The target is a DRTGG domain-containing protein from Clostridia.

Target sequence: MKVSQIAQILRAEVRCGEENLDLDISYAVASDMMSDVLVCNDADRLLITGLCTVHTVLTAQILDLRAVVFVRSKRPTPEMIEVAQQNGIAILCTDMSMYNACGELYKHGMKGRARPDGTD

Starting minibinder: QFSLRDALEFLLELARGDPEAQEFVAEAFREEAARAGGDDDPDTVYEIARAVIRKFREFLRRRRRQQ

Computed backbone of the complex, before any changes:
């Protein structure tokens, strides 16, 4: 599923990282706890979160995630956008709840974690 | 400005509620900061954080497999 399709399904505003709109995303992780995100397989390409902080964008950068969806009408600060832009991270913002955003993407074929050797 | 203090706080917050993980993160941070000679240039601080995160991911994945 392309990042542009994710934005369409979620009715999301693309805040930056438009150069990644044609990237294919196979898996997503949804959490407000970055420790859960850290243990995900490297195949996890989309982060869905309500935790709209600089720490979230830094976590995405360090894990080489290409896209982040902020749910519940959370809006990143200009500083967050600048960090994401400099690192080629697409930022999508939706009014949907985390549950509804996850549900819509799952309904359209977005999978959860890849599980080559772990749980979840 | 992303300082050495900011980097350590960020890393310890990632291990919130997990004393074993916090101890690991604190030690890894001390090692990486020492390798940088106490340099607090923003690019250096960022690279310290990345190095600690890579070690921390490995620590968490190993511990999960043991369970």
């Amino acid at each position: 599923m392309k990042v542009s399709q994710i934005a369409q399904i979620l009715r999301a505003e693309v805040r930056c990282g438009e150069e990644n709109l044609d990237l294919d995303i196979s898996y997503a992780v949804a959490s407000d706890m970055m420790s859960d995100v850290l243990v995900c397989n490297d195949a996890d390409r989309l982060l869905i979160t309500g935790l709209c902080t600089v720490h979230t964008v830094l976590t995405a950068q360090i894990l080489d995630l290409r896209a982040v969806v902020f749910v519940r009408s959370k809006r990143p600060t200009p500083e967050m956008i600048e960090v994401a832009q400099q690192n080629g991270i697409a930022i999508l913002c939706t009014d949907m709840s985390m549950y509804n955003a996850c549900g819509e993407l799952y309904k359209h074929g977005m999978k959860g974690r890849a599980r080559p050797d772990g749980t979840d | 400005q992303f300082s050495l203090r900011d980097a350590l706080e960020f890393l310890l917050e990632l291990a919130r509620g997990d004393p074993e993980a916090q101890e690991f993160v604190a030690e890894a941070f001390r090692e990486e900061a020492a390798r940088a000679g106490g340099d607090d240039d923003p690019d250096t601080v960022y690279e310290i954080a990345r190095a600690v995160i890579r070690k921390f991911r490995e620590f968490l994945r190993r511990r999960r497999r043991q369970q």

Every structure and binding outcome described here comes from computational prediction, not measurement.

With R50Y/R57H in the binder's third helix, predicted binding is weaker than for the starting design, which remains the baseline. Arg50 forms a salt bridge with target Asp64, and the two arginines hydrogen-bond to the target backbone, Arg50 at Gln61 and Arg57 at Leu38. The ring side chains may be unable to reproduce those bonds, but the variant cannot be placed reliably, and neither substitution can be blamed individually.

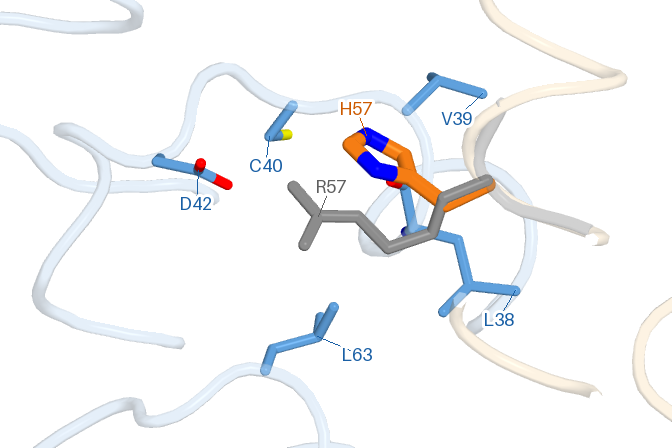
R57H overlaid on the baseline pose, with the old side chain gray, the new one orange, and target residues including Leu38, Cys40 and Leu63 blue. Throughout, dashed lines are the polar contacts of just the one model drawn; only those that persist from model to model count as bonds in the text.

F2Q, in the binder's N-terminal loop, leaves predicted binding essentially unchanged and is not kept. Phe2 rests against target Leu58, whereas glutamine finds no lasting partner. Binder Arg50 also loses its polar bonds, while Leu60 picks up target Ser35. The phenyl ring appears dispensable in this design.

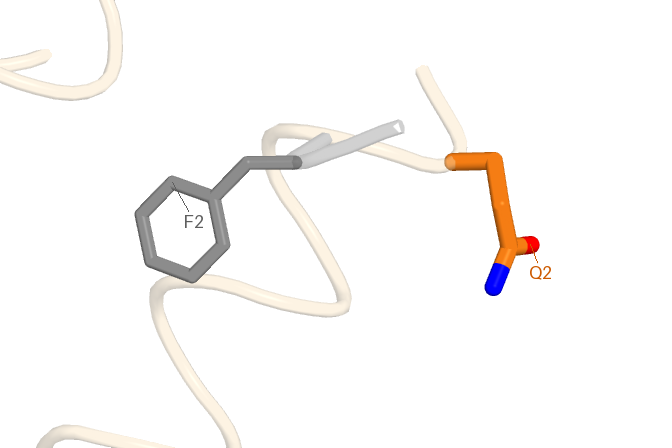
F2Q with the old binder laid onto the new pose and no target residue near enough to draw.

Computed binding also holds about level with F2Y/I53V, so the baseline stays. Tyrosine adds a hydroxyl to the ring that meets target Leu58, and valine shortens a helix 3 side chain lying against target Leu38 and Ile62. Both changes are conservative, but the variant's pose is too uncertain to tell whether those contacts survive.

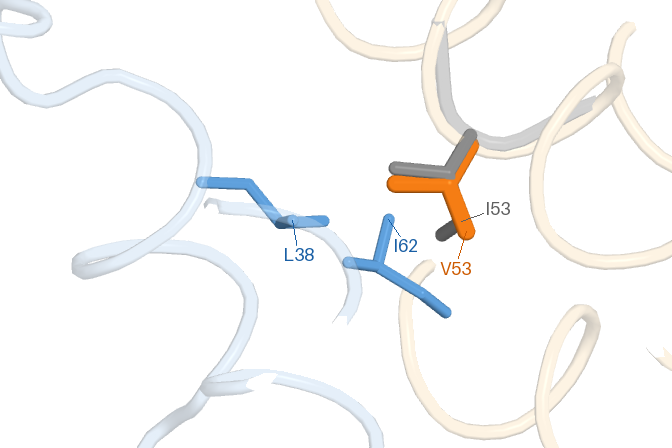
I53V overlaid on the baseline pose, beside target Leu38 and Ile62.

L14V, in the binder's first helix, makes little difference to the modelled interaction and is set aside. Valine touches target Met34 and Leu38 just as leucine does, suggesting that a smaller hydrophobic group can serve this patch. Binder Arg50 loses its hydrogen bond to the target backbone at no evident cost.

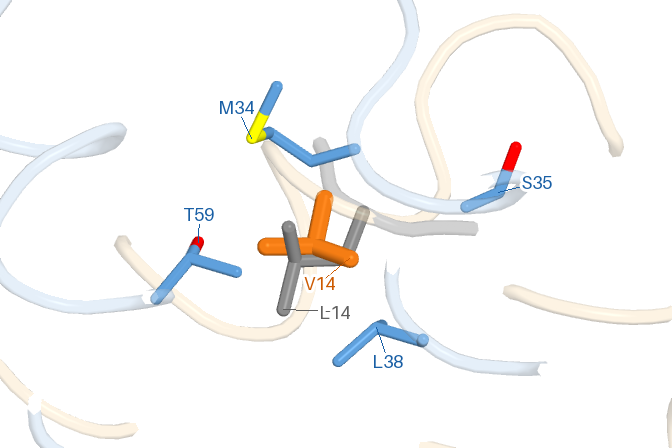
L14V with target Met34, Ser35, Leu38 and Thr59.

With F10V, also in helix 1, predicted binding is improved. Phe10 lies against target His55, Leu58 and Ile62, and valine keeps these partners while adding Thr59. The binder shifts, bringing its Ala49, Ile53 and Arg57 against target Ile62, Leu63 and Asn41, respectively, while giving up some packing on target Leu38 and Val39. Plausibly, removing the bulky ring lets both binder helices settle more comfortably on the target. This variant becomes the baseline.

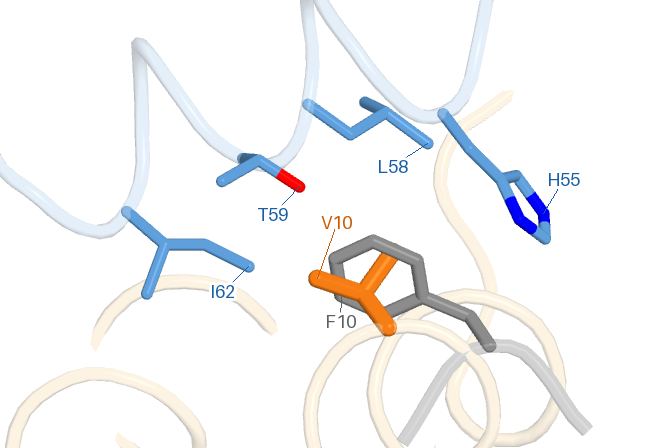
F10V with target His55, Leu58, Thr59 and Ile62.

Adding F2M makes the modelled interaction much stronger, and it is carried forward with F10V. In the shifted pose, binder Phe2 reaches target Leu58 and Ile62, and methionine touches the same residues, so the contacts alone do not explain the gain. A flexible, unbranched chain may simply fit this aliphatic surface better than a rigid ring.

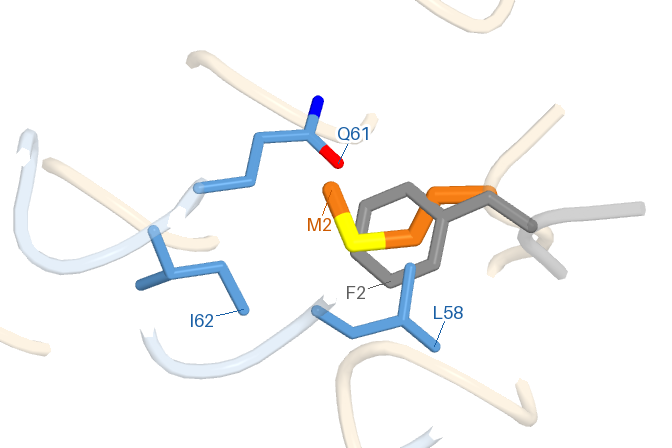
F2M with target Leu58, Gln61 and Ile62.

Computed binding goes down with D6T/R50H, and the pair is dropped. In helix 1, Asp6 leans on target Leu58, which threonine only grazes. In helix 3, histidine retains the hydrogen bond that Arg50 now makes to the backbone of target Ile62, and adds one to Asp64. Meanwhile, binder Glu9 and Leu14 lose touch with target His55 and Leu38, respectively. Looser packing along helix 1 may outweigh the new bond, although the two substitutions cannot be separated.

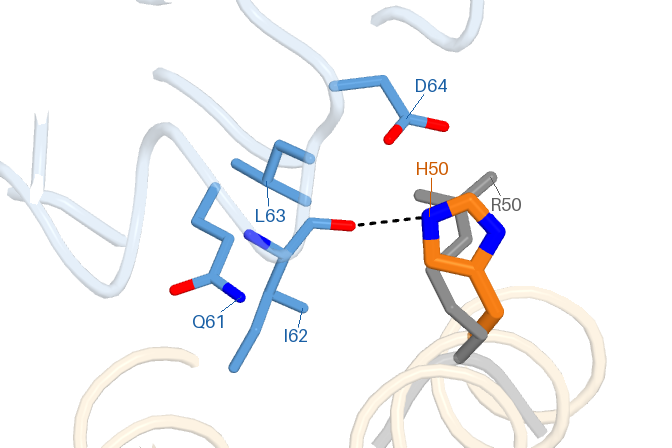
R50H with target Gln61, Ile62, Leu63 and Asp64.

A49R, in helix 3, gives about the same predicted binding, so the baseline is retained. Arginine keeps alanine's contact with target Ile62 and forms a salt bridge with Asp64. The pose moves: binder Met2 reaches target Gln61, Leu11 reaches target Ile62, and the Val10 backbone hydrogen-bonds to target His55. In exchange, helix 1 loses some packing on target His55 and Leu58, so the gains and losses may cancel.

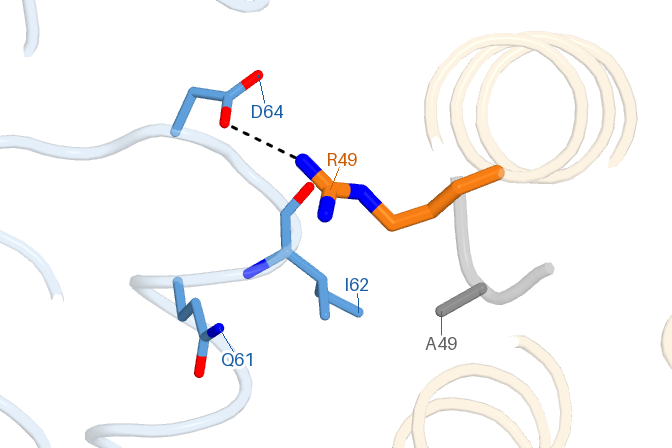
A49R with target Gln61, Ile62 and Asp64.

Predicted binding is sharply reduced by A7L, which is discarded. Ala7, in helix 1, has no persistent contact with the target. Leucine reaches target Ile62, but binder Tyr46 comes away from target Gln61, and Arg50 loses its bond to the target backbone. The extra bulk probably crowds the space around Ile62 and disturbs the seating of helix 3.

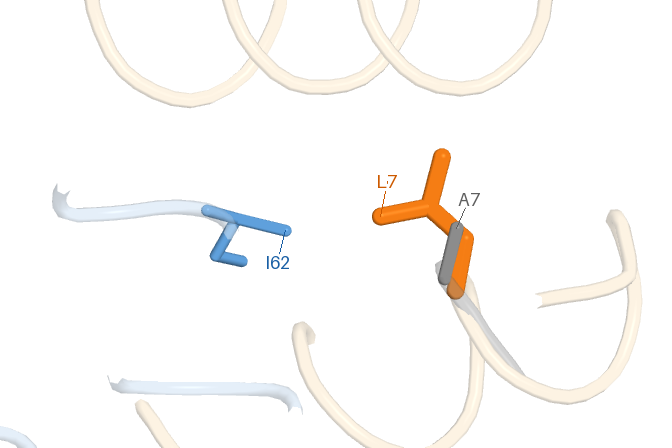
A7L beside target Ile62.

With A49I, the modelled interaction gets much weaker, and alanine stays. Both side chains touch target Ile62, but with isoleucine, binder Met2 loses that residue, and Asp6 and Glu9 lose target Leu58 and His55. New contacts from binder Leu14 and Leu60 evidently do not compensate. Since the longer arginine is tolerated here, the likely problem is shape: isoleucine branches next to the backbone and cannot easily swing its bulk aside.

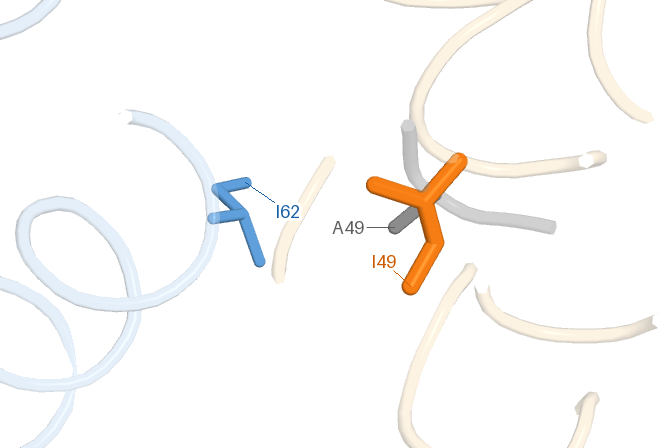
A49I beside target Ile62.

F56G lowers computed binding and is not kept. Phe56, in helix 3, covers part of target Leu38, and glycine has no side chain to take over that job. Lost hydrophobic packing is the simplest explanation, though glycine's tendency to destabilize helices could contribute.

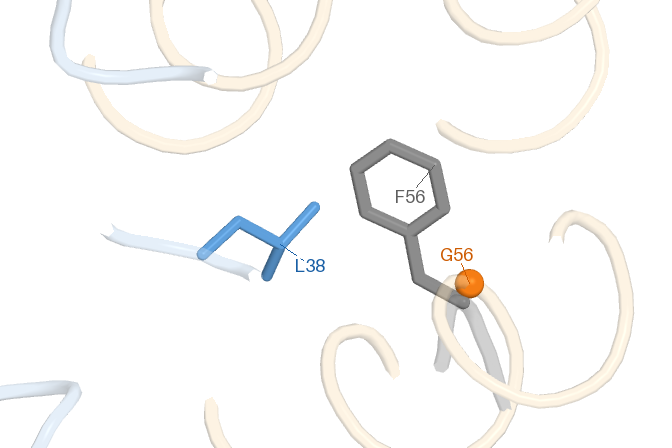
F56G beside target Leu38.

For R57A, one position along, predicted binding is weaker, so arginine is retained. In the baseline, Arg57 hydrogen-bonds to target Asn41 and to the backbone of Leu38 and Cys40. Alanine reaches none of them, and helix 1 also loses contacts with target His55 and Leu38. These bonds seem to be worth more than any relief from removing a positive charge near target Arg45.

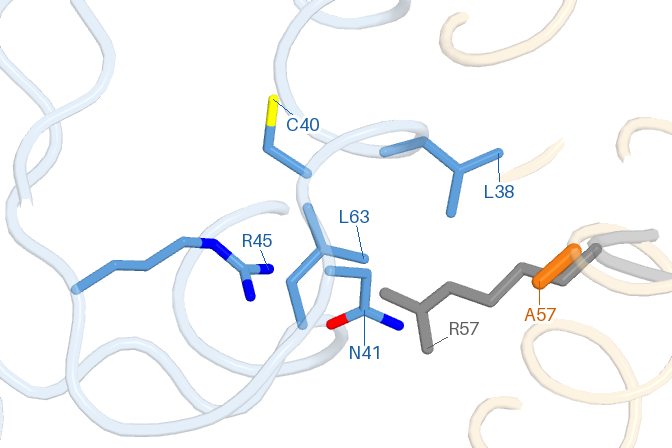
R57A with target Leu38, Cys40, Asn41, Arg45 and Leu63.

M2I/L14K sends computed binding far down and is rejected. Both original residues meet hydrophobic surfaces, Met2 at target Leu58 and Ile62, and Leu14 at target Met34 and Leu38. Burying a charged lysine could be costly, and branched isoleucine could fit less well than methionine. With no dependable pose and neither substitution tested alone, both explanations remain guesses.

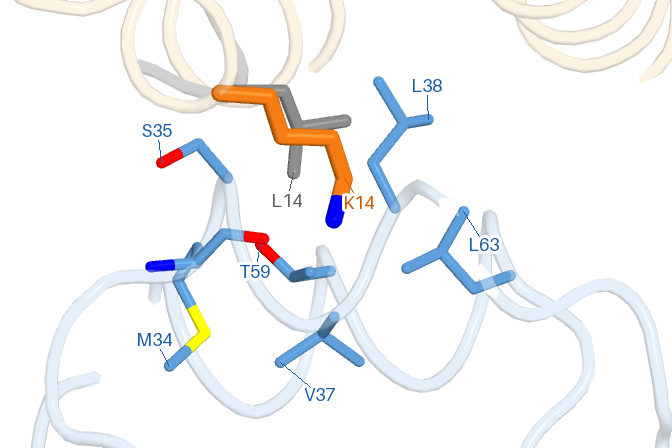
L14K overlaid on the baseline pose, among target residues including Met34, Leu38 and Thr59.

With L14M/A49R, predicted binding is stronger, and both substitutions join the baseline. Met14 keeps leucine's contacts with target Met34 and Leu38 and extends to Thr59, while Arg49 stays against target Ile62 and pairs with Asp64. The pose shifts, with much the same contact changes as for A49R alone. Because that variant makes no clear difference, methionine appears to tip the balance, perhaps through its longer, flexible reach. Whether it would help without Arg49 is untested.

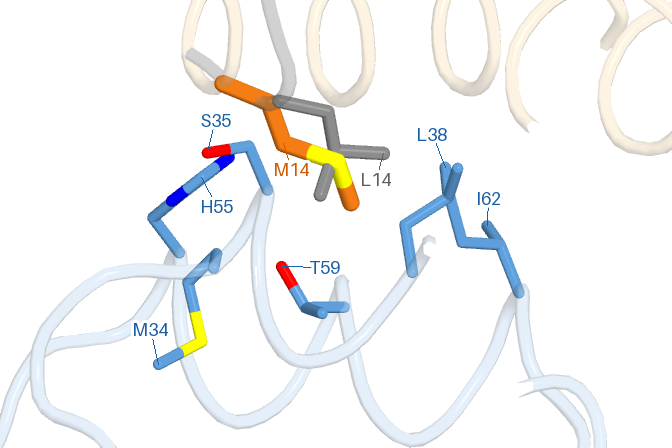
L14M among target residues including Met34, Leu38 and Thr59.

The modelled interaction gets weaker with R57K, and the baseline stands. Binder Arg57 now lies against target Leu38, Val39 and Asn41 and hydrogen-bonds to the Leu38 backbone. Lysine preserves only the packing against Leu38. Positive charge alone therefore seems insufficient, and the site probably favors arginine's broad guanidinium group with its several hydrogen-bond donors.

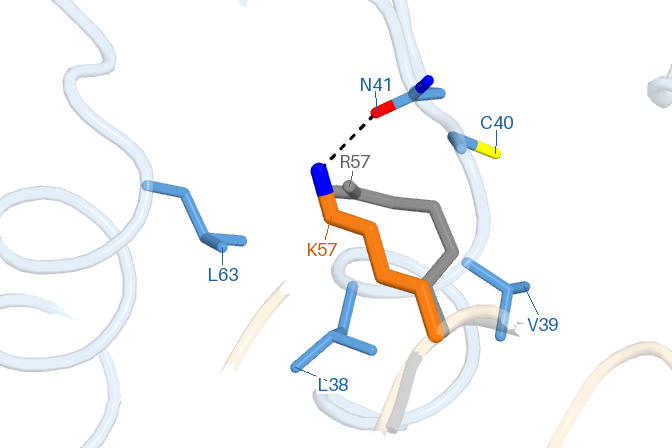
R57K with target Leu38, Val39, Cys40, Asn41 and Leu63.

Y46N, in helix 3, leaves computed binding about where it is and is not adopted. Tyrosine hydrogen-bonds to target Asp64, while the shorter asparagine makes no stable contact. Binder Arg49 gains a bond to the backbone of target Ile62, which may offset the loss, and Asp64 still has the binder's arginines as partners.

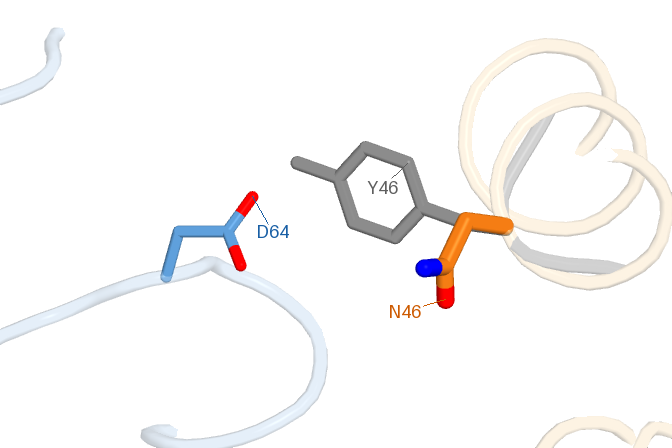
Y46N beside target Asp64.

Predicted binding is effectively unchanged by E23A, which is not carried forward. Neither glutamate nor alanine at this helix 2 position engages the target consistently, which fits the outcome. An added contact between binder Met14 and target Ile62 brings no clear benefit.

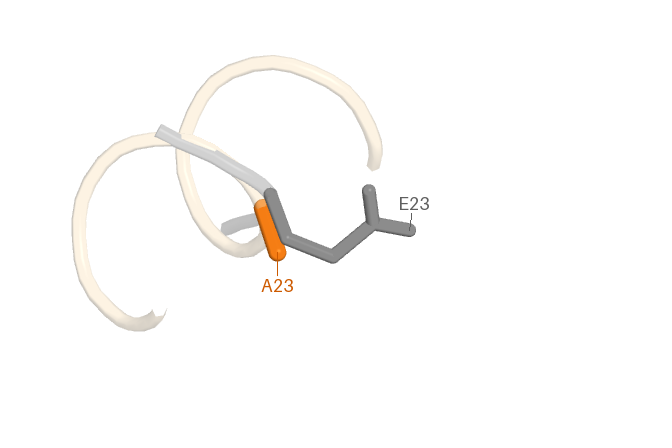
E23A, with no target residue close enough to show.

The best design overall carries F2M/F10V/L14M/A49R. Its interface is modelled with confidence, and its predicted binding is much stronger than that of the starting design.

Final sequence: QMSLRDALEVLLEMARGDPEAQEFVAEAFREEAARAGGDDDPDTVYEIRRAVIRKFREFLRRRRRQQ

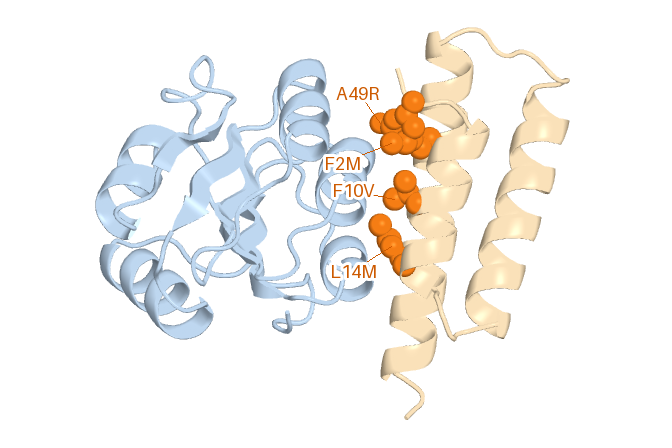
The whole final complex, with the target pale blue, the binder pale orange, and the F2M/F10V/L14M/A49R side chains as orange spheres.

For this target, the predictions favor well-fitted hydrophobic coverage of two helical patches, one around Leu58 and Ile62 and the other around Met34, Leu38 and Val39. On the binder, that means flexible methionine at position 2, compact valine at 10, and methionine at 14, at least alongside Arg49. Binder Ile53, Phe56 and Leu60 extend this surface. At the polar edge, arginine at 57 is preferred over lysine or alanine, probably for its bonding to the target backbone. Binder Arg49 and Arg50 pair with target Asp64, although adding Arg49 alone brings no predicted gain, and positions 23 and 46 tolerate the changes tried.

The predictions argue against leucine at binder position 7 or isoleucine at 49, where there seems to be little room beside target Ile62, and against removing the side chain at 56. Lysine at 14, isoleucine at 2, threonine at 6 and replacements for Arg50 also deserve caution, though the evidence against them comes only from paired substitutions.